A nanobody loop on the helical face of a DUF982 domain

The most distinctive residue of this site is an aspartate on one of the target's helices, followed directly by a small alanine. It offers a binder a negative charge beside a shallow, greasy spot. The target is a DUF982 domain-containing protein from Mesorhizobium sediminum, and the binder is a nanobody whose third variable loop (CDR3) makes the contacts. Every structure and every effect on binding described here is presumably a reasonable estimate from a structure prediction model; none was measured. Residues are numbered sequentially along each chain.

Target sequence: MRNAAFQRPVTVLVGLGFPRSIASVREVFAYLEDVPRLLRDEVYHATCDACRDALTERCSPQEAHDVFVAYARRRGVLLDEPLATTGLRSQGQLVRT

Starting nanobody sequence: QVQLQESGGGLVAAGGSLRLSCAASGNIFSIKTMGWYRQAPGKERELVASISSSGITNYADSVKGRFTISRDNAKNTVYLAMASLKPEDTAVYYCAASLLNLSSRLVRYAVLYNYWGQGTQVTVSS

Co-folded model of the target and the binder:
């Protein structure tokens, strides 16, 4: 069964602020199944449709990825890469400080 | 920031033609999809037409064959050529822009458009 994997995972906050890595369209659907009904608004439904299109090859997994990022940002659950930690690890992967 | 400015609306007799323009300014290179929406009195806003950065177009069924969306990249302007206008086309027409490359199913979700113009009135008389 096609998994429609992402090139880069999307990290989102769940529950009490724990990070969860979402790496495929199927994992987006698993995440969306836990969204309470009260929170299933227009952007929720747009995200579901993007994911269905990716699974049926009407769009690329990257397009569904980008819609899910927009969803997560709009919901306030998107965790962007940690800037300070990335700087400390990127060379050598360690930039001094 | 992106600013969108519509022009070209007005009063026209049924069967007539109009061309709407939407000029984009600001951080325009981030825009992946542009579209025209309309809202008639007492109705919800609906997609009329969309165009992607690669030139793929989509149209509402009610306007297919009568309206044409096009883009002039040199002027950062999107046009809606409207022909064979009907009284049912009377509405405020809005230009909208999305930072996402929207598929044909997704272009009709207004929530996915980040920037909106102020709207231009089109009135088609009987």
């Amino acid at each position: 069964m096609r998994n429609a994997a992402f090139q880069r995972p999307v990290t989102v906050l769940v529950g009490l602020g724990f990070p969860r890595s979402i790496a495929s369209v199927r994992e987006v659907f698993a995440y969306l199944e836990d969204v309470p009904r009260l929170l299933r608004d227009e952007v929720y439904h747009a995200t579901c449709d993007a994911c269905r299109d990716a699974l049926t090859e009407r769009c690329s997994p990257q397009e569904a990825h980008d819609v899910f990022v927009a969803y997560a940002r709009r919901r306030g659950v998107l965790l962007d890469e940690p800037l300070a930690t990335t700087g400390l690890r990127s060379q050598g992967q360690l930039v001094r400080t | 920031q992106v600013q969108l400015q519509e022009s070209g609306g007005g009063l026209v007799a049924a069967g007539g033609s109009l061309r709407l323009s939407c000029a984009a300014s600001g951080n325009i290179f981030s825009i992946k999809t542009m579209g025209w929406y309309r809202q008639a009195p007492g109705k919800e806003r609906e997609l009329v037409a969309s165009i992607s950065s690669s030139g793929i177009t989509n149209y509402a069924d009610s306007v297919k064959g009568r309206f044409t969306i096009s883009r002039d990249n040199a002027k950062n302007t999107v046009y809606l050529a409207m022909a064979s206008l009907k009284p049912e086309d009377t509405a405020v027409y809005y230009c909208a822009a999305s930072l996402l490359n929207l598929s044909s199913r997704l272009v009709r979700y207004a929530v996915l458009y980040n920037y909106w113009g102020q709207g231009t009135q089109v009135t088609v008389s009987s």

The aspartate is Asp49. Around it on the target lie Glu42, His45, Ala46, Ala50 and Asp53, with Arg58 and Cys59 on a nearby loop and Glu63, Asp66, Val67, Ala70 and Arg74 on another helix. In the starting model, the binder's Arg105 formed salt bridges with Asp49 and Asp53, its Tyr109 hydrogen-bonded to Asp49, and its Leu100 sat against Asp66 and Val67. All swaps below are in the binder's CDR3.

The first design put serine in place of Leu100, glycine in place of Ser103, glutamine in place of Leu106 and leucine in place of Tyr109. Leu100 had covered Asp66 and Val67, Ser103 had hydrogen-bonded to Asp53, Leu106 had rested on Ala46, Asp49 and Ala50, and Tyr109 had spanned Glu42 to Asp49. Together the swaps were computed to be strongly unfavorable, and the start remained the current lead. The model gave no reliable placement, so no new contacts can be described. Losing greasy and aromatic surface at once probably hurt, but the four effects cannot be separated.

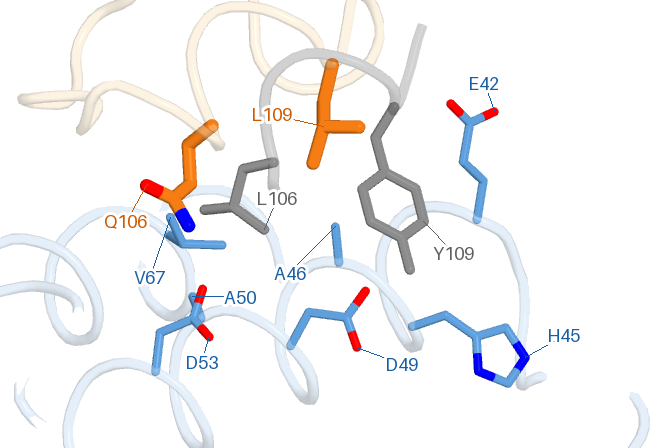
Glutamine in place of Leu106 and leucine in place of Tyr109, near target residues Ala46, Asp49 and Ala50, with the old side chains gray, the new ones orange and the target blue. These views use one predicted model apiece and draw its polar contacts as dashes; only those that persist from model to model count as bonds in the text.

The second design put tyrosine in place of Ser103, which had hydrogen-bonded to Asp53, and isoleucine in place of Leu106, which had covered Ala46, Asp49 and Ala50. The pair was computed to be favorable and became the current lead. Tyr103 now lay against Cys59 and Glu63 and hydrogen-bonded to Ser60, while Ile106 touched Asp49, Ala50 and Glu63. Arg105 gave up its salt bridge with Asp49 but kept the one with Asp53. The larger, aromatic side chain at 103 likely supplied much of the new contact.

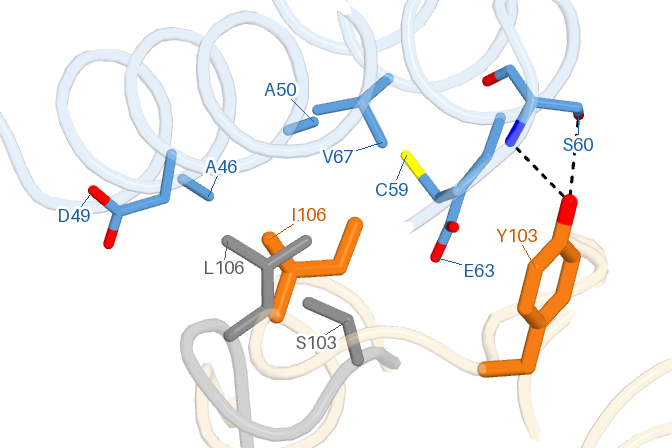
Tyrosine in place of Ser103 and isoleucine in place of Leu106, near target residues Asp49, Ala50, Cys59, Ser60 and Glu63.

Next came alanine in place of Val111 and serine in place of Tyr113. Val111 had rested on Glu42 and Val43, with its backbone hydrogen-bonded to Arg74; Tyr113 had no steady contact with the target. This design was computed to be strongly unfavorable, so the lead stood. Its placement was too uncertain to read. Alanine covers less greasy surface than valine, which may have contributed.

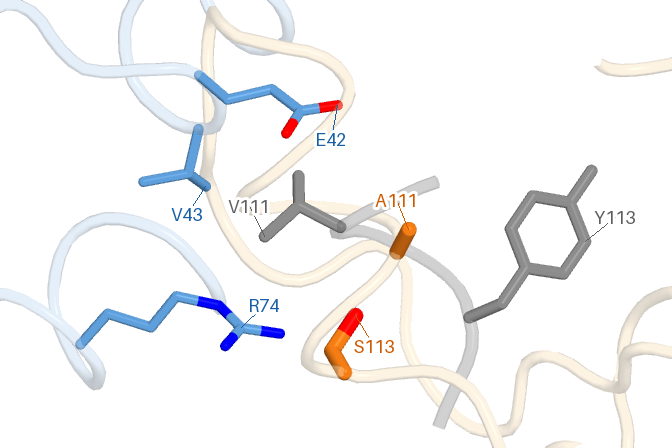
Alanine in place of Val111 and serine in place of Tyr113, laid onto the earlier design's pose, near target residues Glu42, Val43 and Arg74.

The fourth design put phenylalanine in place of Leu102, which had only grazed Glu63 and Val67, and glycine in place of the same Val111. The result was computed to be unfavorable, and the lead was kept. Phe102 settled against Glu63, but Gly111 held only a backbone hydrogen bond to Glu42. Leu100 lost Val67 and Tyr103 lost Glu63, though Leu112 gained Val43. Glycine has no side chain to cover Val43, a plausible part of the cost.

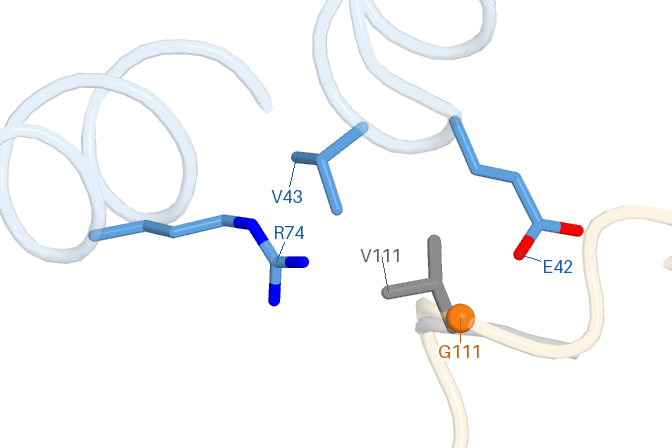
Glycine in place of Val111, near target residues Glu42, Val43 and Arg74.

Four swaps followed: methionine in place of Leu99, proline in place of Tyr103, glycine in place of Ser104 and valine in place of Tyr109. Leu99 had no steady contact; Tyr103 had engaged Cys59, Ser60 and Glu63; Ser104 had touched Cys59 and hydrogen-bonded to Glu63; Tyr109 had reached Glu42, His45, Ala46 and Asp49. The set was computed to be strongly unfavorable and was dropped. The loop shifted, leaving Pro103 on Cys59 alone and Val109 on Glu42 and Ala46. Arg105 regained its salt bridge with Asp49, evidently too little to compensate. Valine cannot hydrogen-bond to Asp49 through its side chain, one likely loss among several.

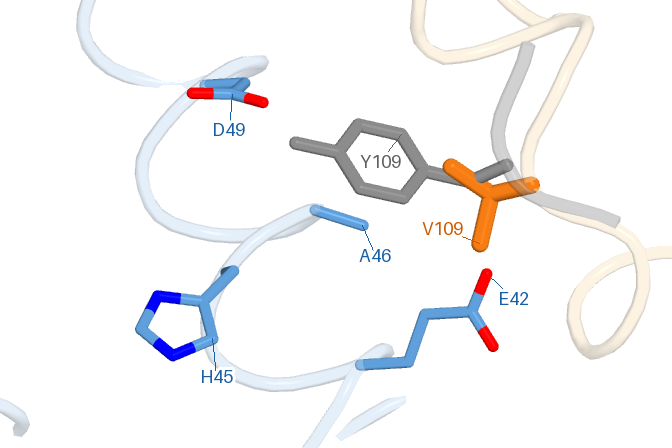
Valine in place of Tyr109, near target residues Glu42, His45, Ala46 and Asp49.

The sixth design put asparagine in place of Tyr103, with its contacts to Cys59, Ser60 and Glu63, and tryptophan in place of Ile106, which had touched Asp49, Ala50 and Glu63. It was computed to be unfavorable, leaving the lead unchanged. Trp106 made broad contact with Ala50, Cys59, Glu63 and Val67 and hydrogen-bonded to Asp53, whereas Asn103 merely brushed Asp53. The small polar side chain at 103 probably gave up more than the tryptophan returned.

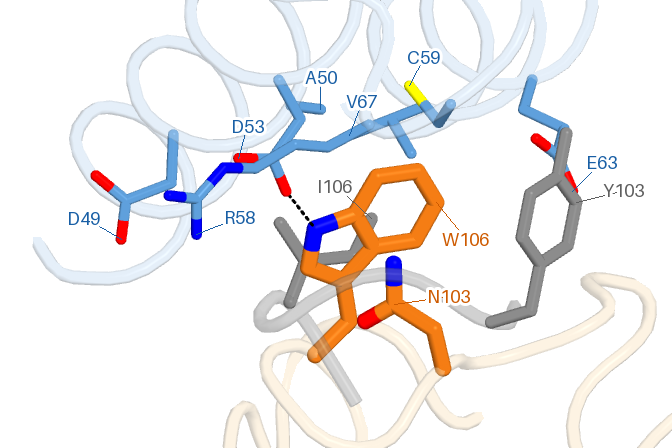
Asparagine in place of Tyr103 and tryptophan in place of Ile106, near target residues Ala50, Asp53, Cys59 and Glu63.

The seventh design returned to alanine in place of Val111 and serine in place of Tyr113, now joined by isoleucine in place of Leu100, which had covered Asp66 and Val67, and aspartate in place of Asn114, which had no steady contact. This time the combination was computed to be favorable and became the current lead. Ile100 kept both of its predecessor's contacts, Ala111 held Glu42 and Arg74 through its backbone, and Tyr103 gained a hydrogen bond to Asp53. Since the alanine and serine alone had fared badly, the isoleucine, the aspartate or both must have mattered; a negative charge placed near Arg74 is one possible reason.

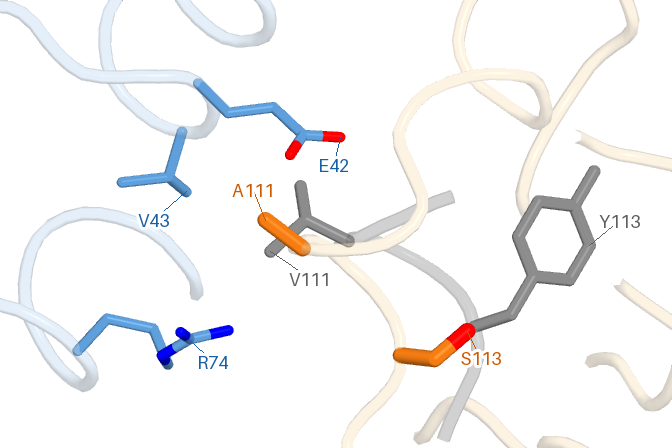
Alanine in place of Val111 and serine in place of Tyr113, near target residues Glu42, Val43 and Arg74.

Another design put leucine back in place of Ile100, which sat on Asp66 and Val67, and glycine in place of Ala111, which touched Glu42 and hydrogen-bonded through its backbone to Glu42 and Arg74. These swaps were computed to be unfavorable, and the lead held. Leu100 kept the old contacts and added Ala70, while Gly111 lost Arg74. The visible loss was therefore at 111, where glycine's extra flexibility may have been a drawback.

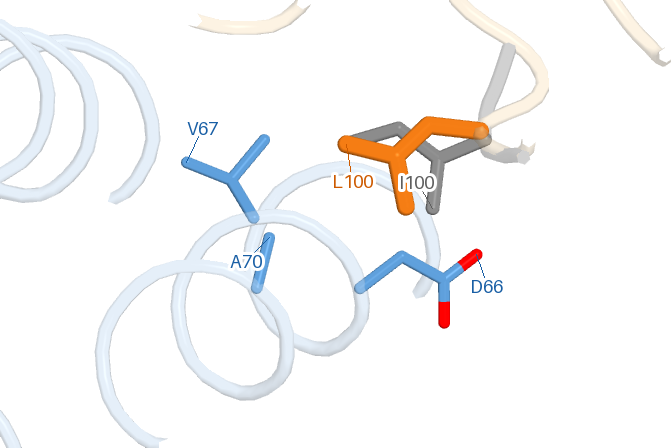
Leucine in place of Ile100, near target residues Asp66, Val67 and Ala70.

The ninth design put asparagine in place of Tyr109, asparagine in place of Ala110, valine in place of Leu112 and aspartate in place of Ser113. Tyr109 had covered Glu42, Ala46 and Asp49 and hydrogen-bonded to Asp49; Ala110 had a backbone hydrogen bond to Glu42; Leu112 had rested on Ala46 and Val67; Ser113 had grazed Arg74. Strongly unfavorable was the computed verdict, and the lead stayed. No trustworthy pose emerged. The shared loss of aromatic and greasy surface is a likely factor.

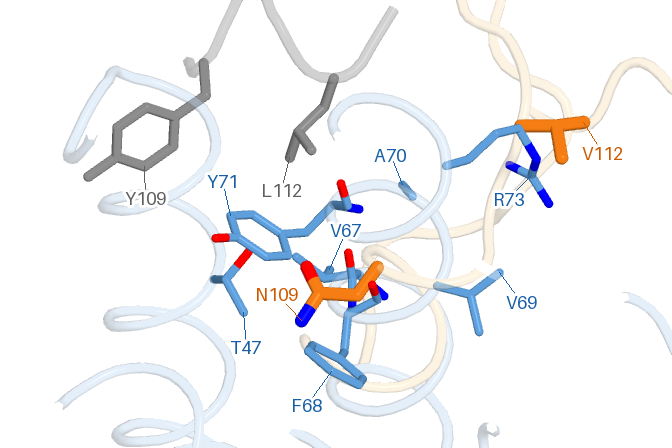
Asparagine in place of Tyr109 and valine in place of Leu112, laid onto the earlier design's pose, near target residues Val67 and Ala70.

Tryptophan in place of Tyr109 and serine in place of Ala110 came next, replacing the same tyrosine contacts and the backbone bond to Glu42. The pair was computed to be strongly unfavorable and was not carried forward. The loop shifted, and neither new residue kept a steady contact. Arg108 moved onto His45 and Tyr103 onto Ala50, but Ala111 lost its bond to Glu42. Tryptophan is aromatic too, so its greater bulk may have been the difficulty.

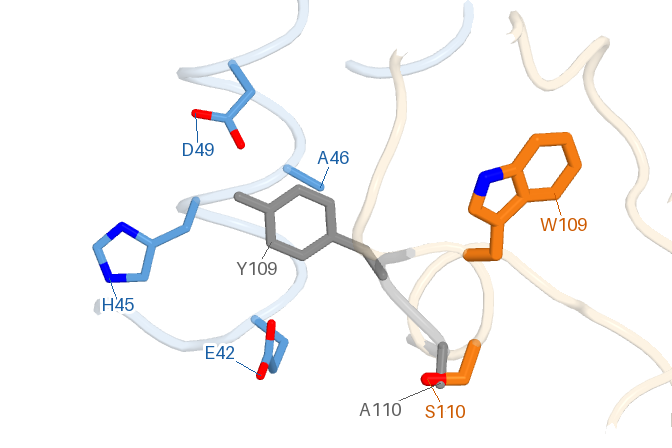
Tryptophan in place of Tyr109 and serine in place of Ala110, near target residues Glu42, His45, Ala46 and Asp49.

The eleventh design put glycine in place of Tyr109, the partner of Asp49, and phenylalanine in place of Leu112, which lay on Ala46 and Val67. It too was computed to be strongly unfavorable, and the lead remained. The new contacts could not be placed with confidence. Glycine removes the tyrosine side chain entirely, which the larger phenylalanine nearby apparently did not offset.

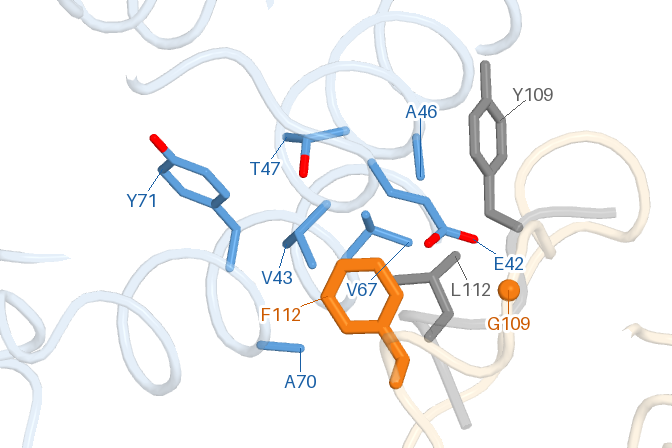
Glycine in place of Tyr109 and phenylalanine in place of Leu112, near target residues Glu42, Ala46 and Val67.

Then asparagine went in place of Arg105, which had salt bridges with Asp49 and Asp53 despite lying near the like-charged Arg58, and arginine went in place of Ala110, with its backbone bond to Glu42. The computed effect was strongly unfavorable; the lead was retained. The modelled pose was again unreliable. Asparagine carries no charge to pair with the aspartates, a probable contributor, though the bulky arginine at 110 could be equally responsible.

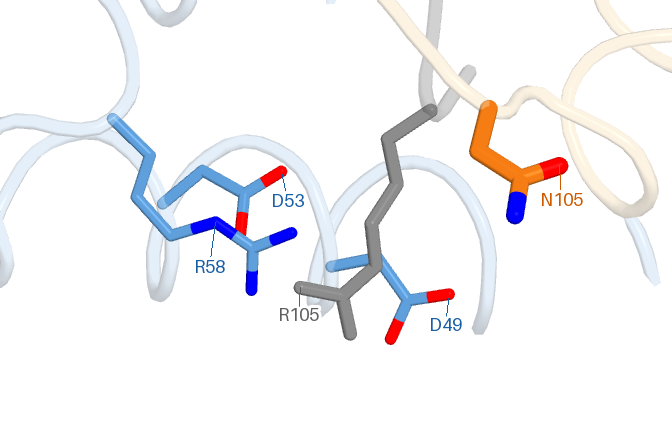
Asparagine in place of Arg105, near target residues Asp49, Asp53 and Arg58.

The thirteenth design put leucine in place of Tyr109 and glycine in place of Ala110, again exchanging the contacts with Glu42, Ala46 and Asp49 and the neighboring backbone bond. It was computed to be strongly unfavorable, so nothing changed in the lead. No dependable contacts were predicted. Leucine is greasy but cannot hydrogen-bond to Asp49 through its side chain, which may explain part of the loss.

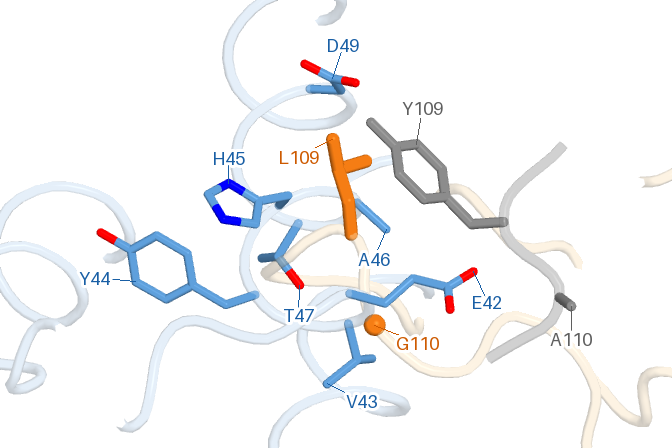
Leucine in place of Tyr109 and glycine in place of Ala110, laid onto the earlier design's pose, near target residues Glu42, Ala46 and Asp49.

The next design put serine in place of Tyr109 and tyrosine in place of Leu112, which had touched Ala46 and Val67. Once more the swaps were computed to be strongly unfavorable, and the lead was kept. The placement could not be trusted. Serine retains a hydroxyl but not the aromatic ring, and a tyrosine three positions along evidently did not substitute for it.

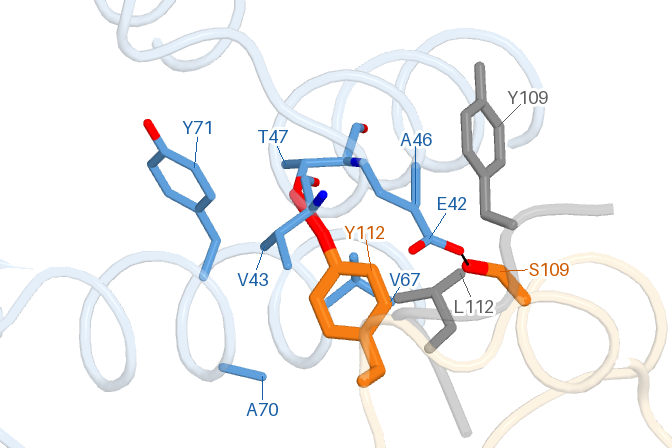
Serine in place of Tyr109 and tyrosine in place of Leu112, near target residues Glu42, Ala46 and Val67.

The fifteenth design put leucine in place of Val107, which had no steady contact, and histidine in place of Arg108, which had a salt bridge with Asp49. Despite that lost bridge, the pair was computed to be favorable and became the current lead. Leu107 still had no steady contact and His108 only grazed Glu42. Tyr103 gained Ala50, while Ile106 lost it and Leu112 lost Val67. The contacts do not explain the gain.

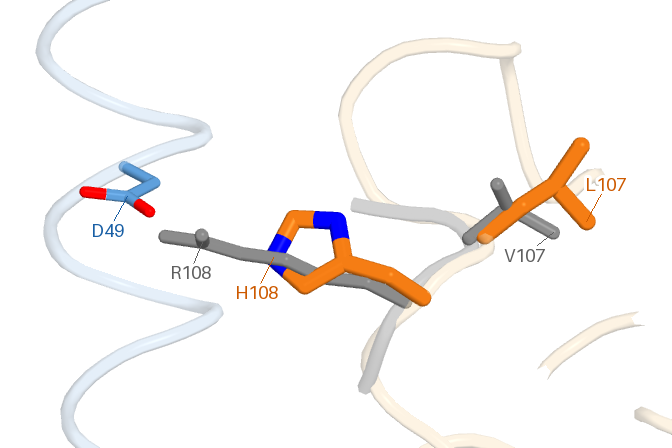
Leucine in place of Val107 and histidine in place of Arg108, near target residue Asp49.

The sixteenth design put valine in place of Ile100, which covered Asp66 and Val67, and tyrosine in place of Ala111, with its contacts to Glu42 and Arg74. It was computed to be strongly unfavorable, and the lead stood. The loop shifted: Val100 moved to Asp66 and Val69, and Tyr111 kept Glu42 and a backbone bond to Arg74, but Asp114 lost its salt bridge with Arg74. The much larger side chain at 111 may have pushed the loop out of place.

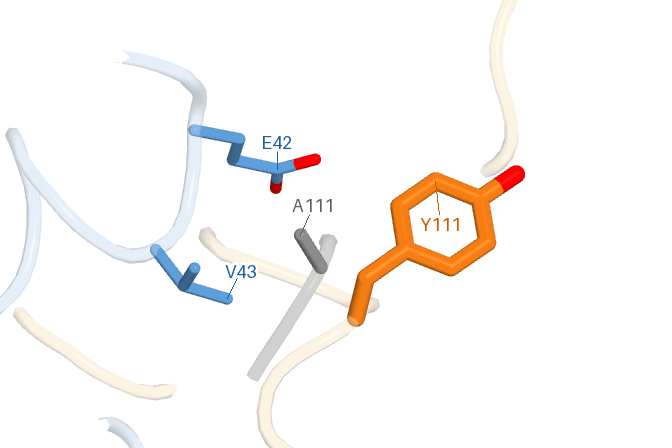
Tyrosine in place of Ala111, near target residues Glu42 and Val43.

The best design overall was thus the one with leucine at 107 and histidine at 108, computed to be far more favorable than the start. It also carried Ile100, Tyr103, Ile106, Ala111, Ser113 and Asp114.

Best nanobody sequence: QVQLQESGGGLVAAGGSLRLSCAASGNIFSIKTMGWYRQAPGKERELVASISSSGITNYADSVKGRFTISRDNAKNTVYLAMASLKPEDTAVYYCAASLINLYSRILHYAALSDYWGQGTQVTVSS

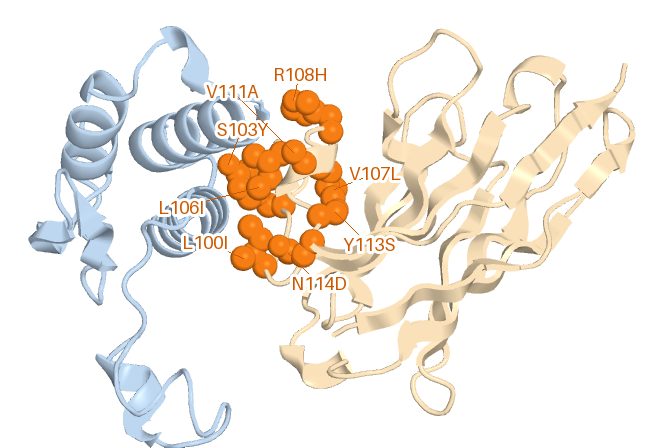
The whole complex, with the target pale blue, the binder pale orange and the side chains that differ from the start shown as orange spheres.

What this target wants from a binder, as far as the predictions show, is a loop that combines aromatic, greasy and charged side chains. They favor tyrosine at 109, against Glu42, His45, Ala46 and Asp49: valine, leucine, tryptophan, asparagine, glycine and serine all fared badly there, though always alongside other swaps. Tyrosine also suited 103, near Ala50, Asp53, Cys59 and Glu63, where glycine, proline and asparagine appeared only in losing sets. A greasy residue belongs at 100, over Asp66 and Val67, with isoleucine in the best design, and leucine at 112 rests on Ala46. Arginine at 105 can pair with Asp53, but its replacement was tested only once, in company. Small alanines seem best at 110 and 111, where backbone bonds reach Glu42 and Arg74; at 111, glycine and tyrosine both came with losses, and alanine itself succeeded only with the right neighbors. An aspartate at 114 can pair with Arg74. The predictions advise against trading away Tyr109, crowding 110 or 111 with bulk, or judging a swap by its contact gains alone.